# Side-chain substitutions in a minibinder against Giardia Cia2

## Starting design and its fit on the target

The target was Cia2 from Giardia, possibly one domain of the full protein. Cia2 proteins take part in cytosolic iron–sulfur cluster assembly.

Target sequence: MAPHAPYTAGPFFNRGRPEDYEPITPEEVFDIIRSVRDPEHMNMTLEDLRVVNLNDITVMDEQGLVRVVYTPTTPTCSLGSIIGLSLKIKLDRCLPRRFCSVVYCKDGTHENAISLNKQINDKERALAALTNKNIASVVNTAIRI

The binder was a 67-residue minibinder made of three helices.

Starting binder sequence: SEDEEFWDRQSAMVKAFAKWARANGLELSDDMSDADIMFAVFDFLAANKGDPKIQQSFRDAMAKARQ

Folding the sequences together gives this model.
Amino acid sequence: MAPHAPYTAGPFFNRGRPEDYEPITPEEVFDIIRSVRDPEHMNMTLEDLRVVNLNDITVMDEQGLVRVVYTPTTPTCSLGSIIGLSLKIKLDRCLPRRFCSVVYCKDGTHENAISLNKQINDKERALAALTNKNIASVVNTAIRI
Amino acid sequence: SEDEEFWDRQSAMVKAFAKWARANGLELSDDMSDADIMFAVFDFLAANKGDPKIQQSFRDAMAKARQ
Repeated sequence: MAPHAPYTAGPFFNRGRPEDYEPITPEEVFDIIRSVRDPEHMNMTLEDLRVVNLNDITVMDEQGLVRVVYTPTTPTCSLGSIIGLSLKIKLDRCLPRRFCSVVYCKDGTHENAISLNKQINDKERALAALTNKNIASVVNTAIRI
Repeated sequence: SEDEEFWDRQSAMVKAFAKWARANGLELSDDMSDADIMFAVFDFLAANKGDPKIQQSFRDAMAKARQ
């Protein structure tokens, strides 16, 4: 097994290499996602609209887990799932490969929150949505830097 | 494709979450979404932050799924 196996237990030969470990913080996750654009307001960021907030980000670095809870701008936002998909793709592209993320629409903030959360986190539903060229274009534009 | 690879990894991680959760006594209902399962595991790990056997068990399970 290579010394860089994905779990935290490395070979004993690799003890004492502190430069190889760089923990991810909620602030760093926020920095990744704060600039994502709102698909209904492409001139505004999710930070600007308070869709994403530092306090709604949890990181378990040793476990390789990130949880981001987001709040759509209105309870009837028609692009609520696009926001979630944009966040997941941005996190996947910017976080180290050892991380698994969950993106979740905050309970009570959208009339269809349960359905959105299924769409965002279900492989078949997410891929079906991203097969749509218009949706894919919106997502890619929203997450560009 | 990059999107397909991402979602394959996501799918593998959720299966690992569910398997690990059941082995550790979490009751997962049939109507829980992938997000619900991930949230439950996240909360369980947080509640058991002081149990190093639970934390290591999860890390071991996830290392296998992350291959």

Everything reported here about structure and binding was computed; none of it was measured at the bench.

In the starting model, helix 1 of the binder lay along target helix residues such as Lys88, Asp92 and Lys123. Binder Trp7 packed there on a broad patch that included target Leu85, Ala126 and Leu127, while acidic binder residues paired with target Arg93, Arg97 and Lys123. Helix 2 faced the target's strands, where binder Phe42 covered Thr58, Met60, Leu65, Val66 and Arg67. Helix 3 reached target Glu62 and Gln63 through binder Gln55, Phe58 and Arg59.

In each step, mutations were made in the best design so far, called the template. A variant became the new template only if it was predicted to bind better.

## Step 1: D3Y

Introduced into the template, D3Y was predicted to produce no net change in binding, and the starting design remained the template. Binder Asp3, near the start of helix 1, had formed a salt bridge with target Arg93. Tyr3 instead packed on target Ile89 and Leu130 and hydrogen-bonded to Asn140, while neighboring binder Glu2 took over the salt bridge with Arg93. The new contacts and the relocated charge pair may have made up for the one that was lost.

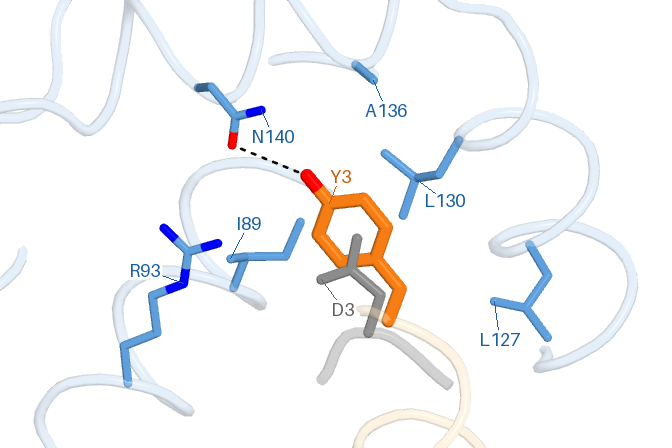
Close-up of D3Y, with the old side chain in gray, the new one in orange and target residues, including Ile89, Arg93, Leu130 and Asn140, in blue. Throughout, dashed lines are the polar contacts of just the one model drawn; the text goes by what most predictions agree on, which may be fewer bonds.

## Step 2: F6M + W7Y + M38Q

Where F6M + W7Y + M38Q was made, the binder's predicted affinity climbed by a large margin, and the triple variant became the template. On helix 1, Phe6 had packed on target Lys88 and Asp92; Met6 kept only Asp92. Tyr7 gave up Trp7's contacts with target Leu85 and Asn121 but still packed on Lys88, Lys123, Ala126 and Leu127, and its side chain hydrogen-bonded to the backbone of Ile120. On helix 2, Gln38 packed on target Val102, as Met38 had.

Elsewhere, binder Arg9 exchanged its salt bridge with target Asp92 for packing on Arg97. The tyrosine's added polar contact may have helped, but the three mutations arrived together and the gain cannot be assigned to any one of them.

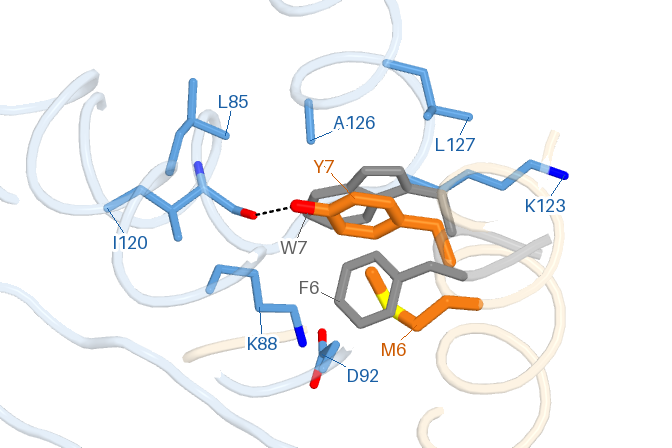
Close-up of F6M and W7Y, with target residues including Lys88, Asp92, Ile120, Lys123, Ala126 and Leu127.

## Step 3: F39H

Under F39H, the predicted affinity did not move appreciably, and the template was retained. Binder Phe39, on helix 2, had packed on target Arg67, Val69 and Tyr104. His39 kept its packing on Arg67 and Tyr104 and added a hydrogen bond to Arg67, but lost Val69. A polar contact gained for a nonpolar one lost is a plausible reading of the even result.

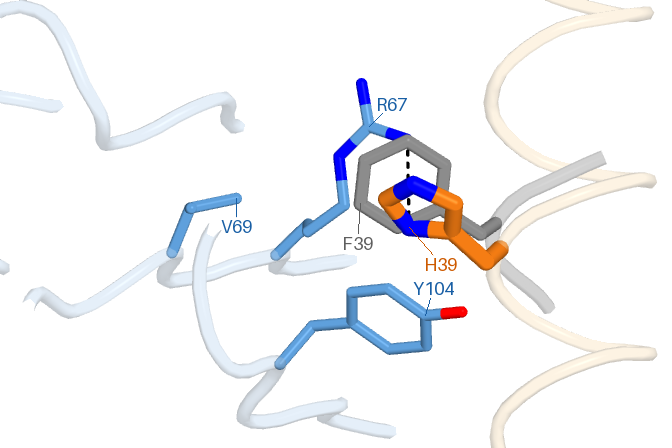
Close-up of F39H, with target residues Arg67, Val69 and Tyr104.

## Step 4: Y7R

Y7R was, by prediction, a downgrade to binding, and it was not carried forward. Binder Tyr7 had packed on target Lys88, Lys123, Ala126 and Leu127. Arg7 held on to Lys88 and to the hydrogen bond with the backbone of Ile120, and it gained a salt bridge with Asp92, but its packing on the other three residues disappeared. Nearby, binder Asp3 lost Ile89 and Asp8 lost Lys123. The new charge pair probably did not repay the loss of the aromatic ring's packing.

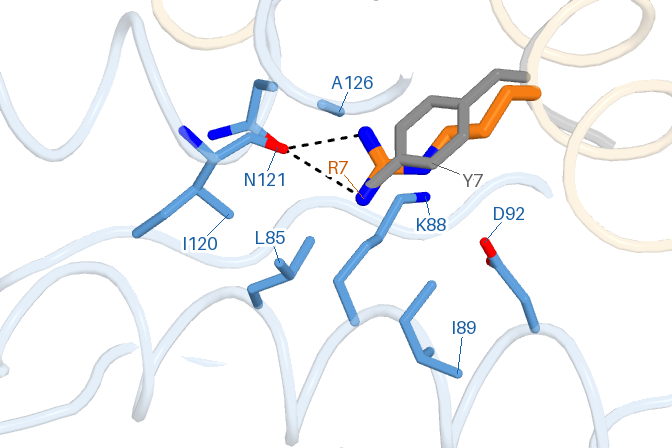
Close-up of Y7R, with target residues including Lys88, Asp92, Ile120 and Ala126.

## Step 5: E2D + F17W + Q55R

Once E2D + F17W + Q55R was made, the modelled interaction with the target was severely undermined, and the template stayed in place. Neither Glu2 nor Asp2 had a steady contact with the target. Trp17, on helix 1, packed on target Leu65 and Cys100 just as Phe17 had. On helix 3, Gln55 had hydrogen-bonded to target Gln63, whereas Arg55 made only marginal contact with Glu62 and Gln63.

Binder Gln10 also lost its hydrogen bond to the backbone of target Ser101, and binder Ser33 its packing on Lys118. These losses fit a weaker interface, but they do not show which mutation was responsible.

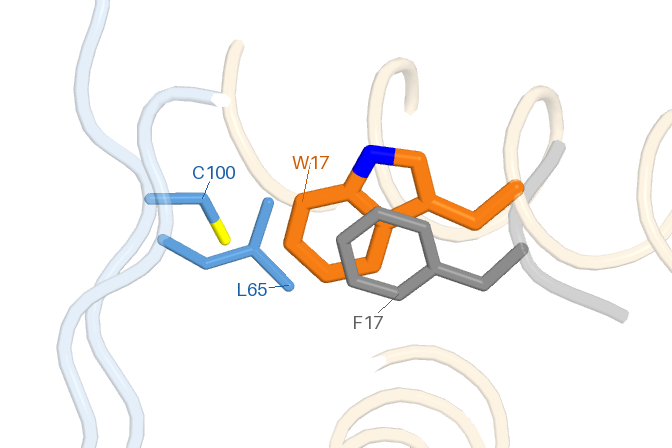
Close-up of F17W, with target residues Leu65 and Cys100.

## Step 6: R9F + V14E + F58I

With R9F + V14E + F58I, the binder was predicted to end up binding much worse, and the variant was set aside. On helix 1, Arg9 had packed on target Arg97 and hydrogen-bonded to its backbone, despite the two like charges lying close together; Phe9 kept only the packing. Glu14 formed a salt bridge with target Lys123 where Val14 had made only slight contact with Cys100. On helix 3, Ile58 retained Phe58's packing on target Gln63 but not on Leu65.

Binder Tyr7 also lost its contacts with target Lys88 and the Ile120 backbone. The new salt bridge evidently did not offset the combined losses, whose separate shares remained unknown.

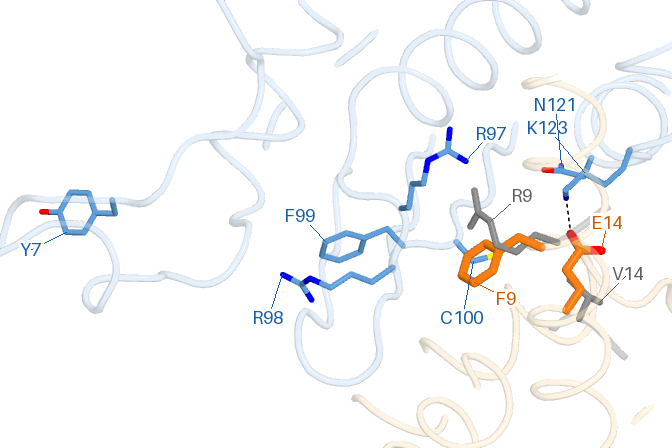
Close-up of R9F and V14E, with target residues including Arg97, Cys100 and Lys123.

## Step 7: A46M

Introduced into the template, A46M was predicted to produce no net change in binding, so the template stood. Binder Ala46, on helix 2, had made only slight contact with target Met60. The longer Met46 packed on both Thr58 and Met60, while binder Asp8, on helix 1, lost its packing on target Lys123. The contacts do not make clear why the added packing brought no benefit.

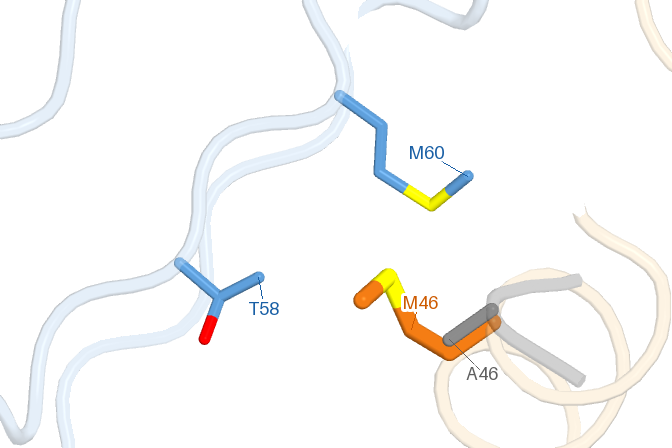
Close-up of A46M, with target residues Thr58 and Met60.

## Step 8: Q10R

Where Q10R was made, the binder's predicted affinity slipped heavily, and the template was kept. Binder Gln10, on helix 1, had hydrogen-bonded to target Lys88, Asp92 and the backbone of Ser101, and had packed on Cys100. Arg10 formed a salt bridge with Asp92 and hydrogen bonds to the backbones of Asp92 and Phe99, but gave up the contacts with Ser101 and Cys100. Binder Tyr7 also lost Lys88 and the Ile120 backbone. Placing a positive charge close to target Lys88 was a likely cost.

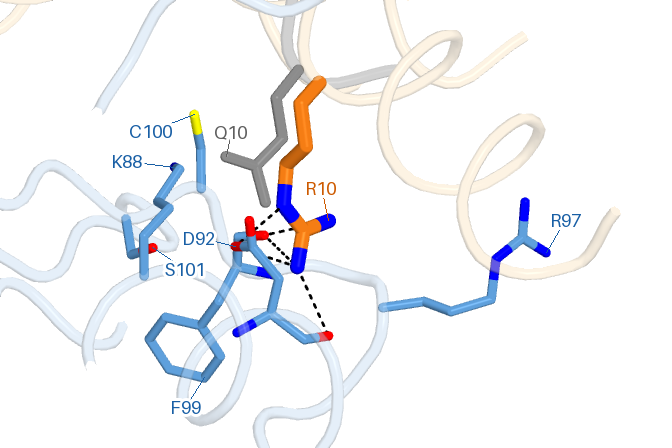
Close-up of Q10R, with target residues including Lys88, Asp92, Phe99, Cys100 and Ser101.

## Step 9: M6K + D34H + Q38E

Under M6K + D34H + Q38E, the predicted affinity moved sharply downward, and the template did not change. On helix 1, Lys6 still packed on target Asp92 and added a hydrogen bond to its backbone. On helix 2, His34 packed on target Asn121 and hydrogen-bonded to its backbone, replacing an aspartate that had sat close to the like-charged Asp122. Glu38 packed on target Val102, as Gln38 had.

The replaced positions therefore seemed well engaged, and the contacts did not account for so large a loss. Some contacts did disappear elsewhere: binder Gln10 to target Asp92, Met13 to Cys100, and Asp8 to Lys123.

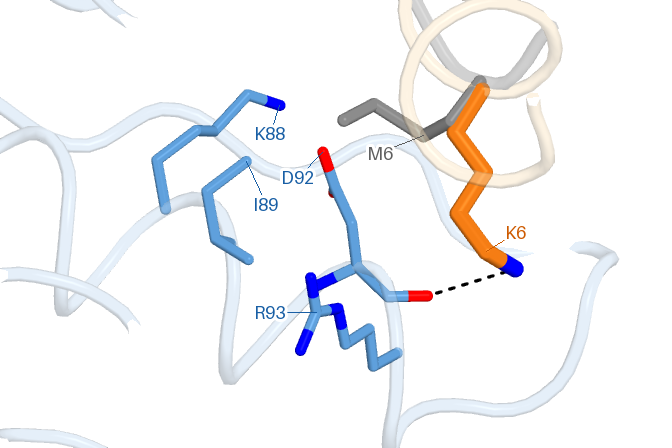
Close-up of M6K, with target residues Lys88, Ile89, Asp92 and Arg93.

## Step 10: F39M

F39M was, by prediction, an upgrade to binding, and it became part of the template. Binder Phe39 had packed on target Arg67, Val69 and Tyr104. Met39 kept Arg67 and Tyr104 and exchanged Val69 for Val102. Histidine at this position had brought no gain, so a side chain that was nonpolar but not aromatic may have suited this strand surface better than either ring.

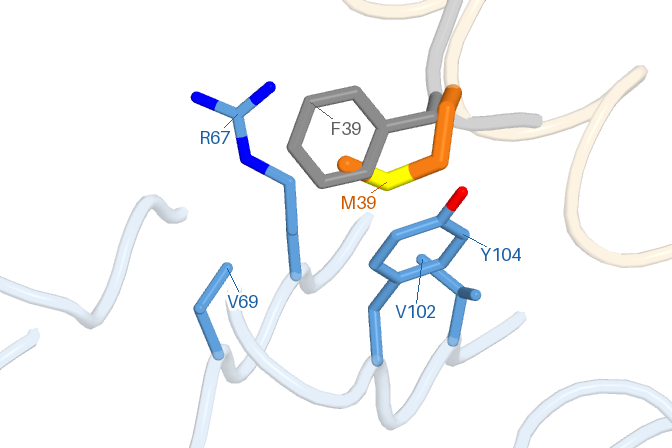
Close-up of F39M, with target residues Arg67, Val69, Val102 and Tyr104.

## Step 11: S33L + D36L + F42H

Once S33L + D36L + F42H was made, the modelled interaction was severely undermined, and the template remained as it was. In the template, binder Ser33 packed on target Lys118, Asp36 hydrogen-bonded to Tyr104, and Phe42 covered Thr58, Met60, Leu65, Val66 and Arg67. The variant could not be placed reliably on the target, so its new contacts could not be described. The more polar histidine may have been a poor substitute on the largely nonpolar patch under Phe42, although the three effects were not separated.

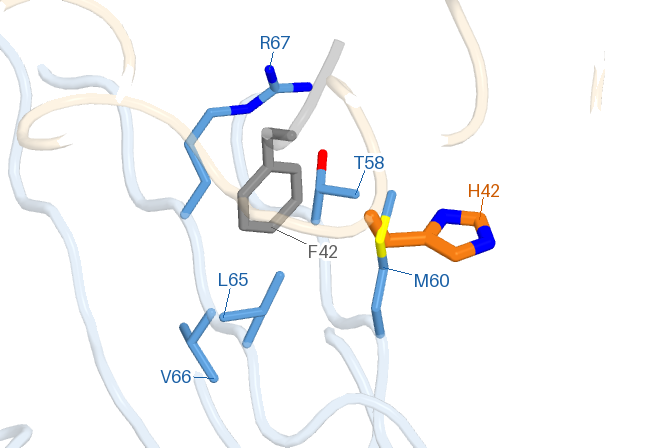
Close-up of F42H, with the variant laid onto the earlier design's pose and target residues Thr58, Met60, Leu65, Val66 and Arg67.

## Step 12: L45Y

With L45Y, the binder was predicted to end up binding worse, and the mutation was dropped. Binder Leu45, on helix 2, had packed on target Met60. Tyr45 kept that contact and both packed on and hydrogen-bonded to Gln63. On helix 3, however, binder Gln55 lost its own hydrogen bond to Gln63, and Arg59 lost its packing and salt bridge with Glu62. The larger side chain may have displaced these established contacts.

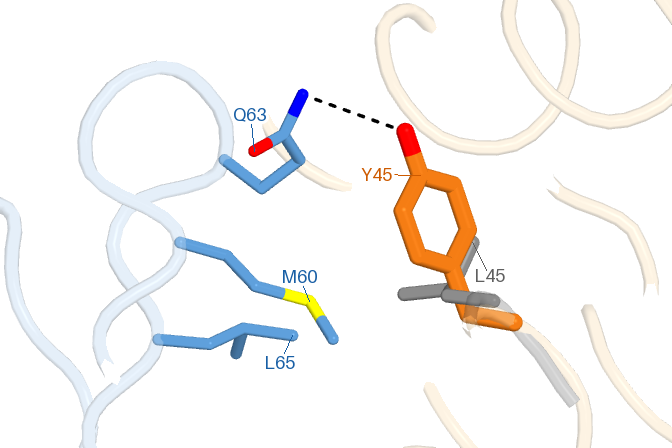
Close-up of L45Y, with target residues Met60, Gln63 and Leu65.

## Step 13: S11D + M13Q + F42I

Introduced into the template, S11D + M13Q + F42I was predicted to produce no net change in binding, and the template was retained. On helix 1, Asp11 packed on target Lys123 as Ser11 had, and Gln13 packed on Cys100 as Met13 had. On helix 2, Ile42 kept only Arg67 from Phe42's broad set of contacts. An aspartate beside Lys123 may have compensated for some of that loss, but the combination could not show whether it did.

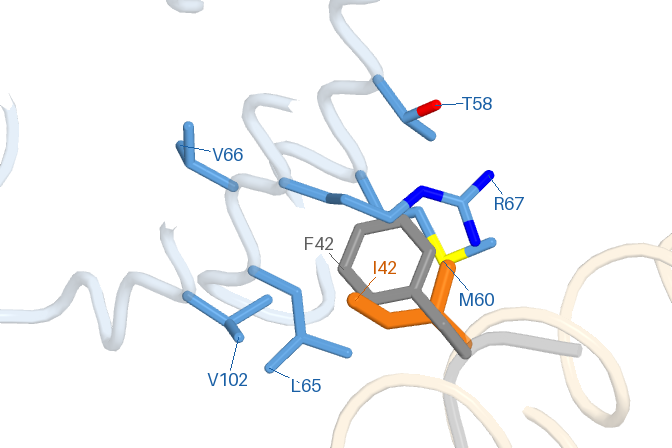
Close-up of F42I, with target residues including Thr58, Met60, Leu65, Val66 and Arg67.

## Step 14: A46L

Where A46L was made, the binder's predicted affinity was preserved, and the template was unchanged. Leu46 packed on target Thr58 and Met60, where Ala46 had made only slight contact with Met60. Methionine had gained the same two contacts with the same even result. Added nonpolar bulk here seemed to be tolerated without being useful, for reasons the contacts did not reveal.

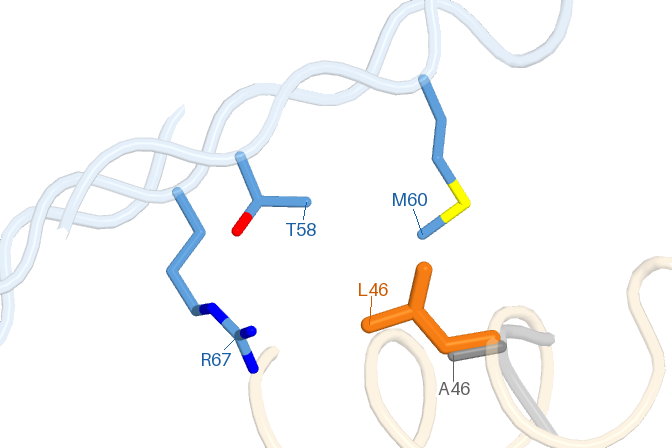
Close-up of A46L, with target residues Thr58, Met60 and Arg67.

## Step 15: F58L

Under F58L, the predicted affinity moved downward, and the template was kept. Binder Phe58, on helix 3, had packed on target Gln63 and Leu65; Leu58 kept only Gln63. Binder Glu4 gained a salt bridge with target Lys123, but this did not rescue the variant. The smaller, non-aromatic side chain probably covered too little of the nonpolar surface at Leu65.

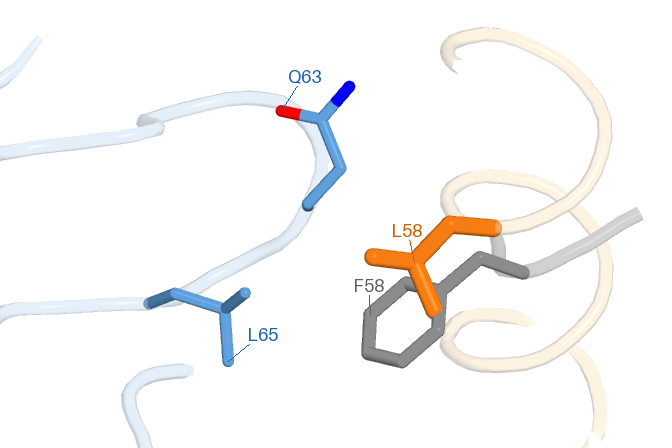
Close-up of F58L, with target residues Gln63 and Leu65.

## Step 16: Y7Q

Y7Q was, by prediction, a downgrade to binding, and it was not adopted. Gln7 packed only on target Leu127. It lost Tyr7's packing on Lys88, Lys123 and Ala126, along with the hydrogen bond to the backbone of Ile120. As with arginine at this position, the loss of aromatic packing was a likely cause.

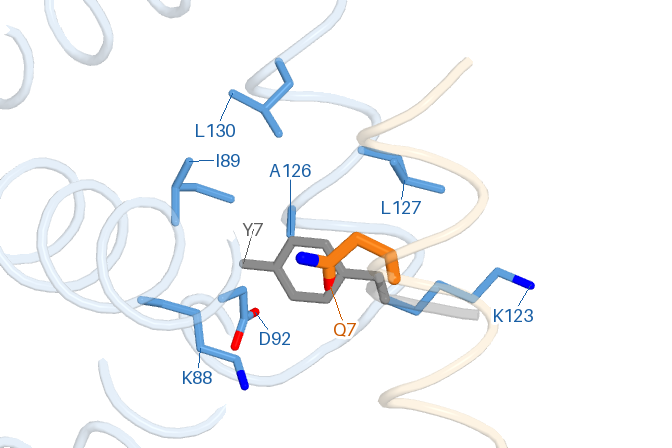
Close-up of Y7Q, with target residues including Lys88, Lys123, Ala126 and Leu127.

## Step 17: R59H

Once R59H was made, the modelled interaction was preserved at the template's level, and the template stayed the same. Binder Arg59, on helix 3, had packed on target Glu62 and Gln63 and formed a salt bridge with Glu62. With His59, those contacts gave way to a hydrogen bond from the residue's own backbone to Gln63, and the backbone of binder Gln55 formed another. These polar contacts may have balanced the lost charge pair.

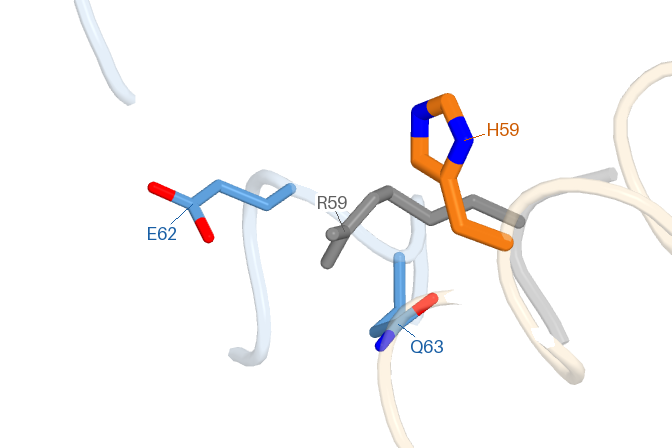
Close-up of R59H, with target residues Glu62 and Gln63.

## Step 18: F17Q

With F17Q, the binder was predicted to end up binding better, and the variant became the template. Binder Phe17, on helix 1, had packed on target Leu65 and Cys100, while Gln17 made only slight contact with either. The gain therefore came without any visible new contact, and the interface did not explain it. At the least, an aromatic side chain did not appear to be required here.

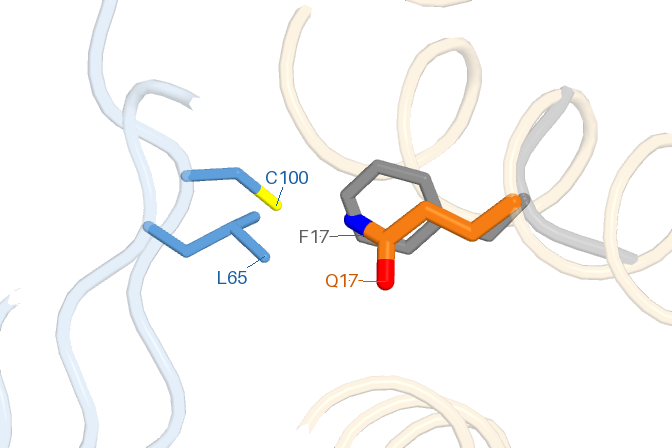
Close-up of F17Q, with target residues Leu65 and Cys100.

## Step 19: D3Y

Introduced into the template, D3Y was predicted to produce no net change in binding, and it was not carried forward. Binder Asp3 now packed on target Ile89 as well as forming its salt bridge with Arg93. Tyr3 packed on Ile89 and Leu130 and hydrogen-bonded to Asn140, while binder Glu2 again picked up Arg93. Binder Gln10, however, lost its hydrogen bonds to target Lys88 and Asp92, and Arg9 lost its bond to the backbone of Arg97. Gains and losses may have canceled.

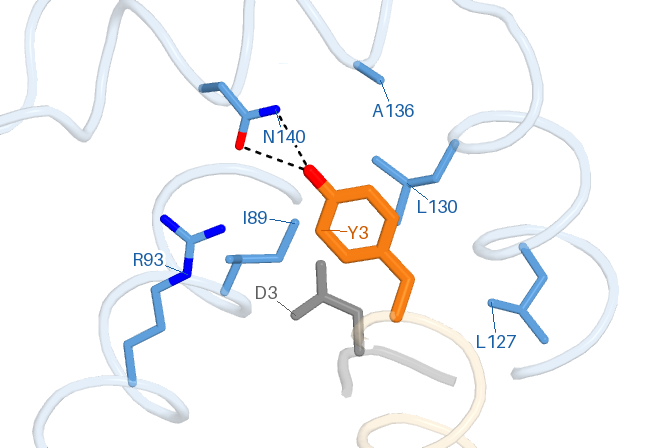
Close-up of D3Y, with target residues including Ile89, Arg93, Leu130 and Asn140.

## The best design

The best design overall was the one reached with F17Q. It differed from the starting binder by F6M, W7Y, F17Q, M38Q and F39M, and was predicted to bind far better.

Final binder sequence: SEDEEMYDRQSAMVKAQAKWARANGLELSDDMSDADIQMAVFDFLAANKGDPKIQQSFRDAMAKARQ

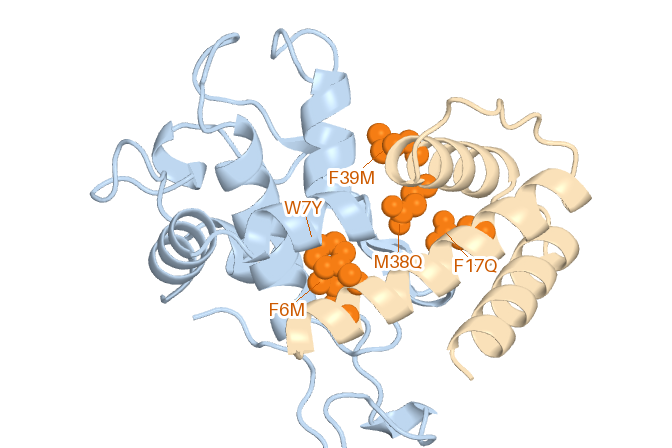
The whole final complex, with the target in pale blue, the binder in pale orange and the side chains that differ from the start shown as orange spheres.

## What this target wanted from a binder

The predictions favored an aromatic residue at binder position 7, where tyrosine packed beside target Lys88, Lys123, Ala126 and Leu127; arginine and glutamine were both worse. Whether tyrosine itself surpassed tryptophan was not isolated. Phenylalanine was favored over leucine at position 58, against target Gln63 and Leu65.

Position 39 favored methionine over phenylalanine on the surface formed by target Arg67, Val102 and Tyr104, with histidine no better than phenylalanine. Leucine was preferred to tyrosine at position 45, where the larger residue coincided with lost contacts on helix 3. At position 10, glutamine suited the mixed surroundings of target Lys88 and Asp92, and arginine was best avoided. Glutamine was also favored over phenylalanine at position 17, although the contacts gave no reason.

Some positions were permissive. Aspartate and tyrosine were interchangeable at position 3, as were arginine and histidine at position 59, while larger nonpolar residues at position 46 added nothing.

Other lessons remained tentative because mutations were combined. Phe42 covered much of the target's nonpolar strand surface, yet isoleucine was tolerated there alongside two other changes, while histidine appeared in a variant that failed badly. Arg9, Asp36 and Gln55 made polar contacts that seemed worth keeping, but none was tested alone. Overall, the predictions favored well-fitted packing on the nonpolar patches and cautioned against trading it for a new charge or hydrogen bond.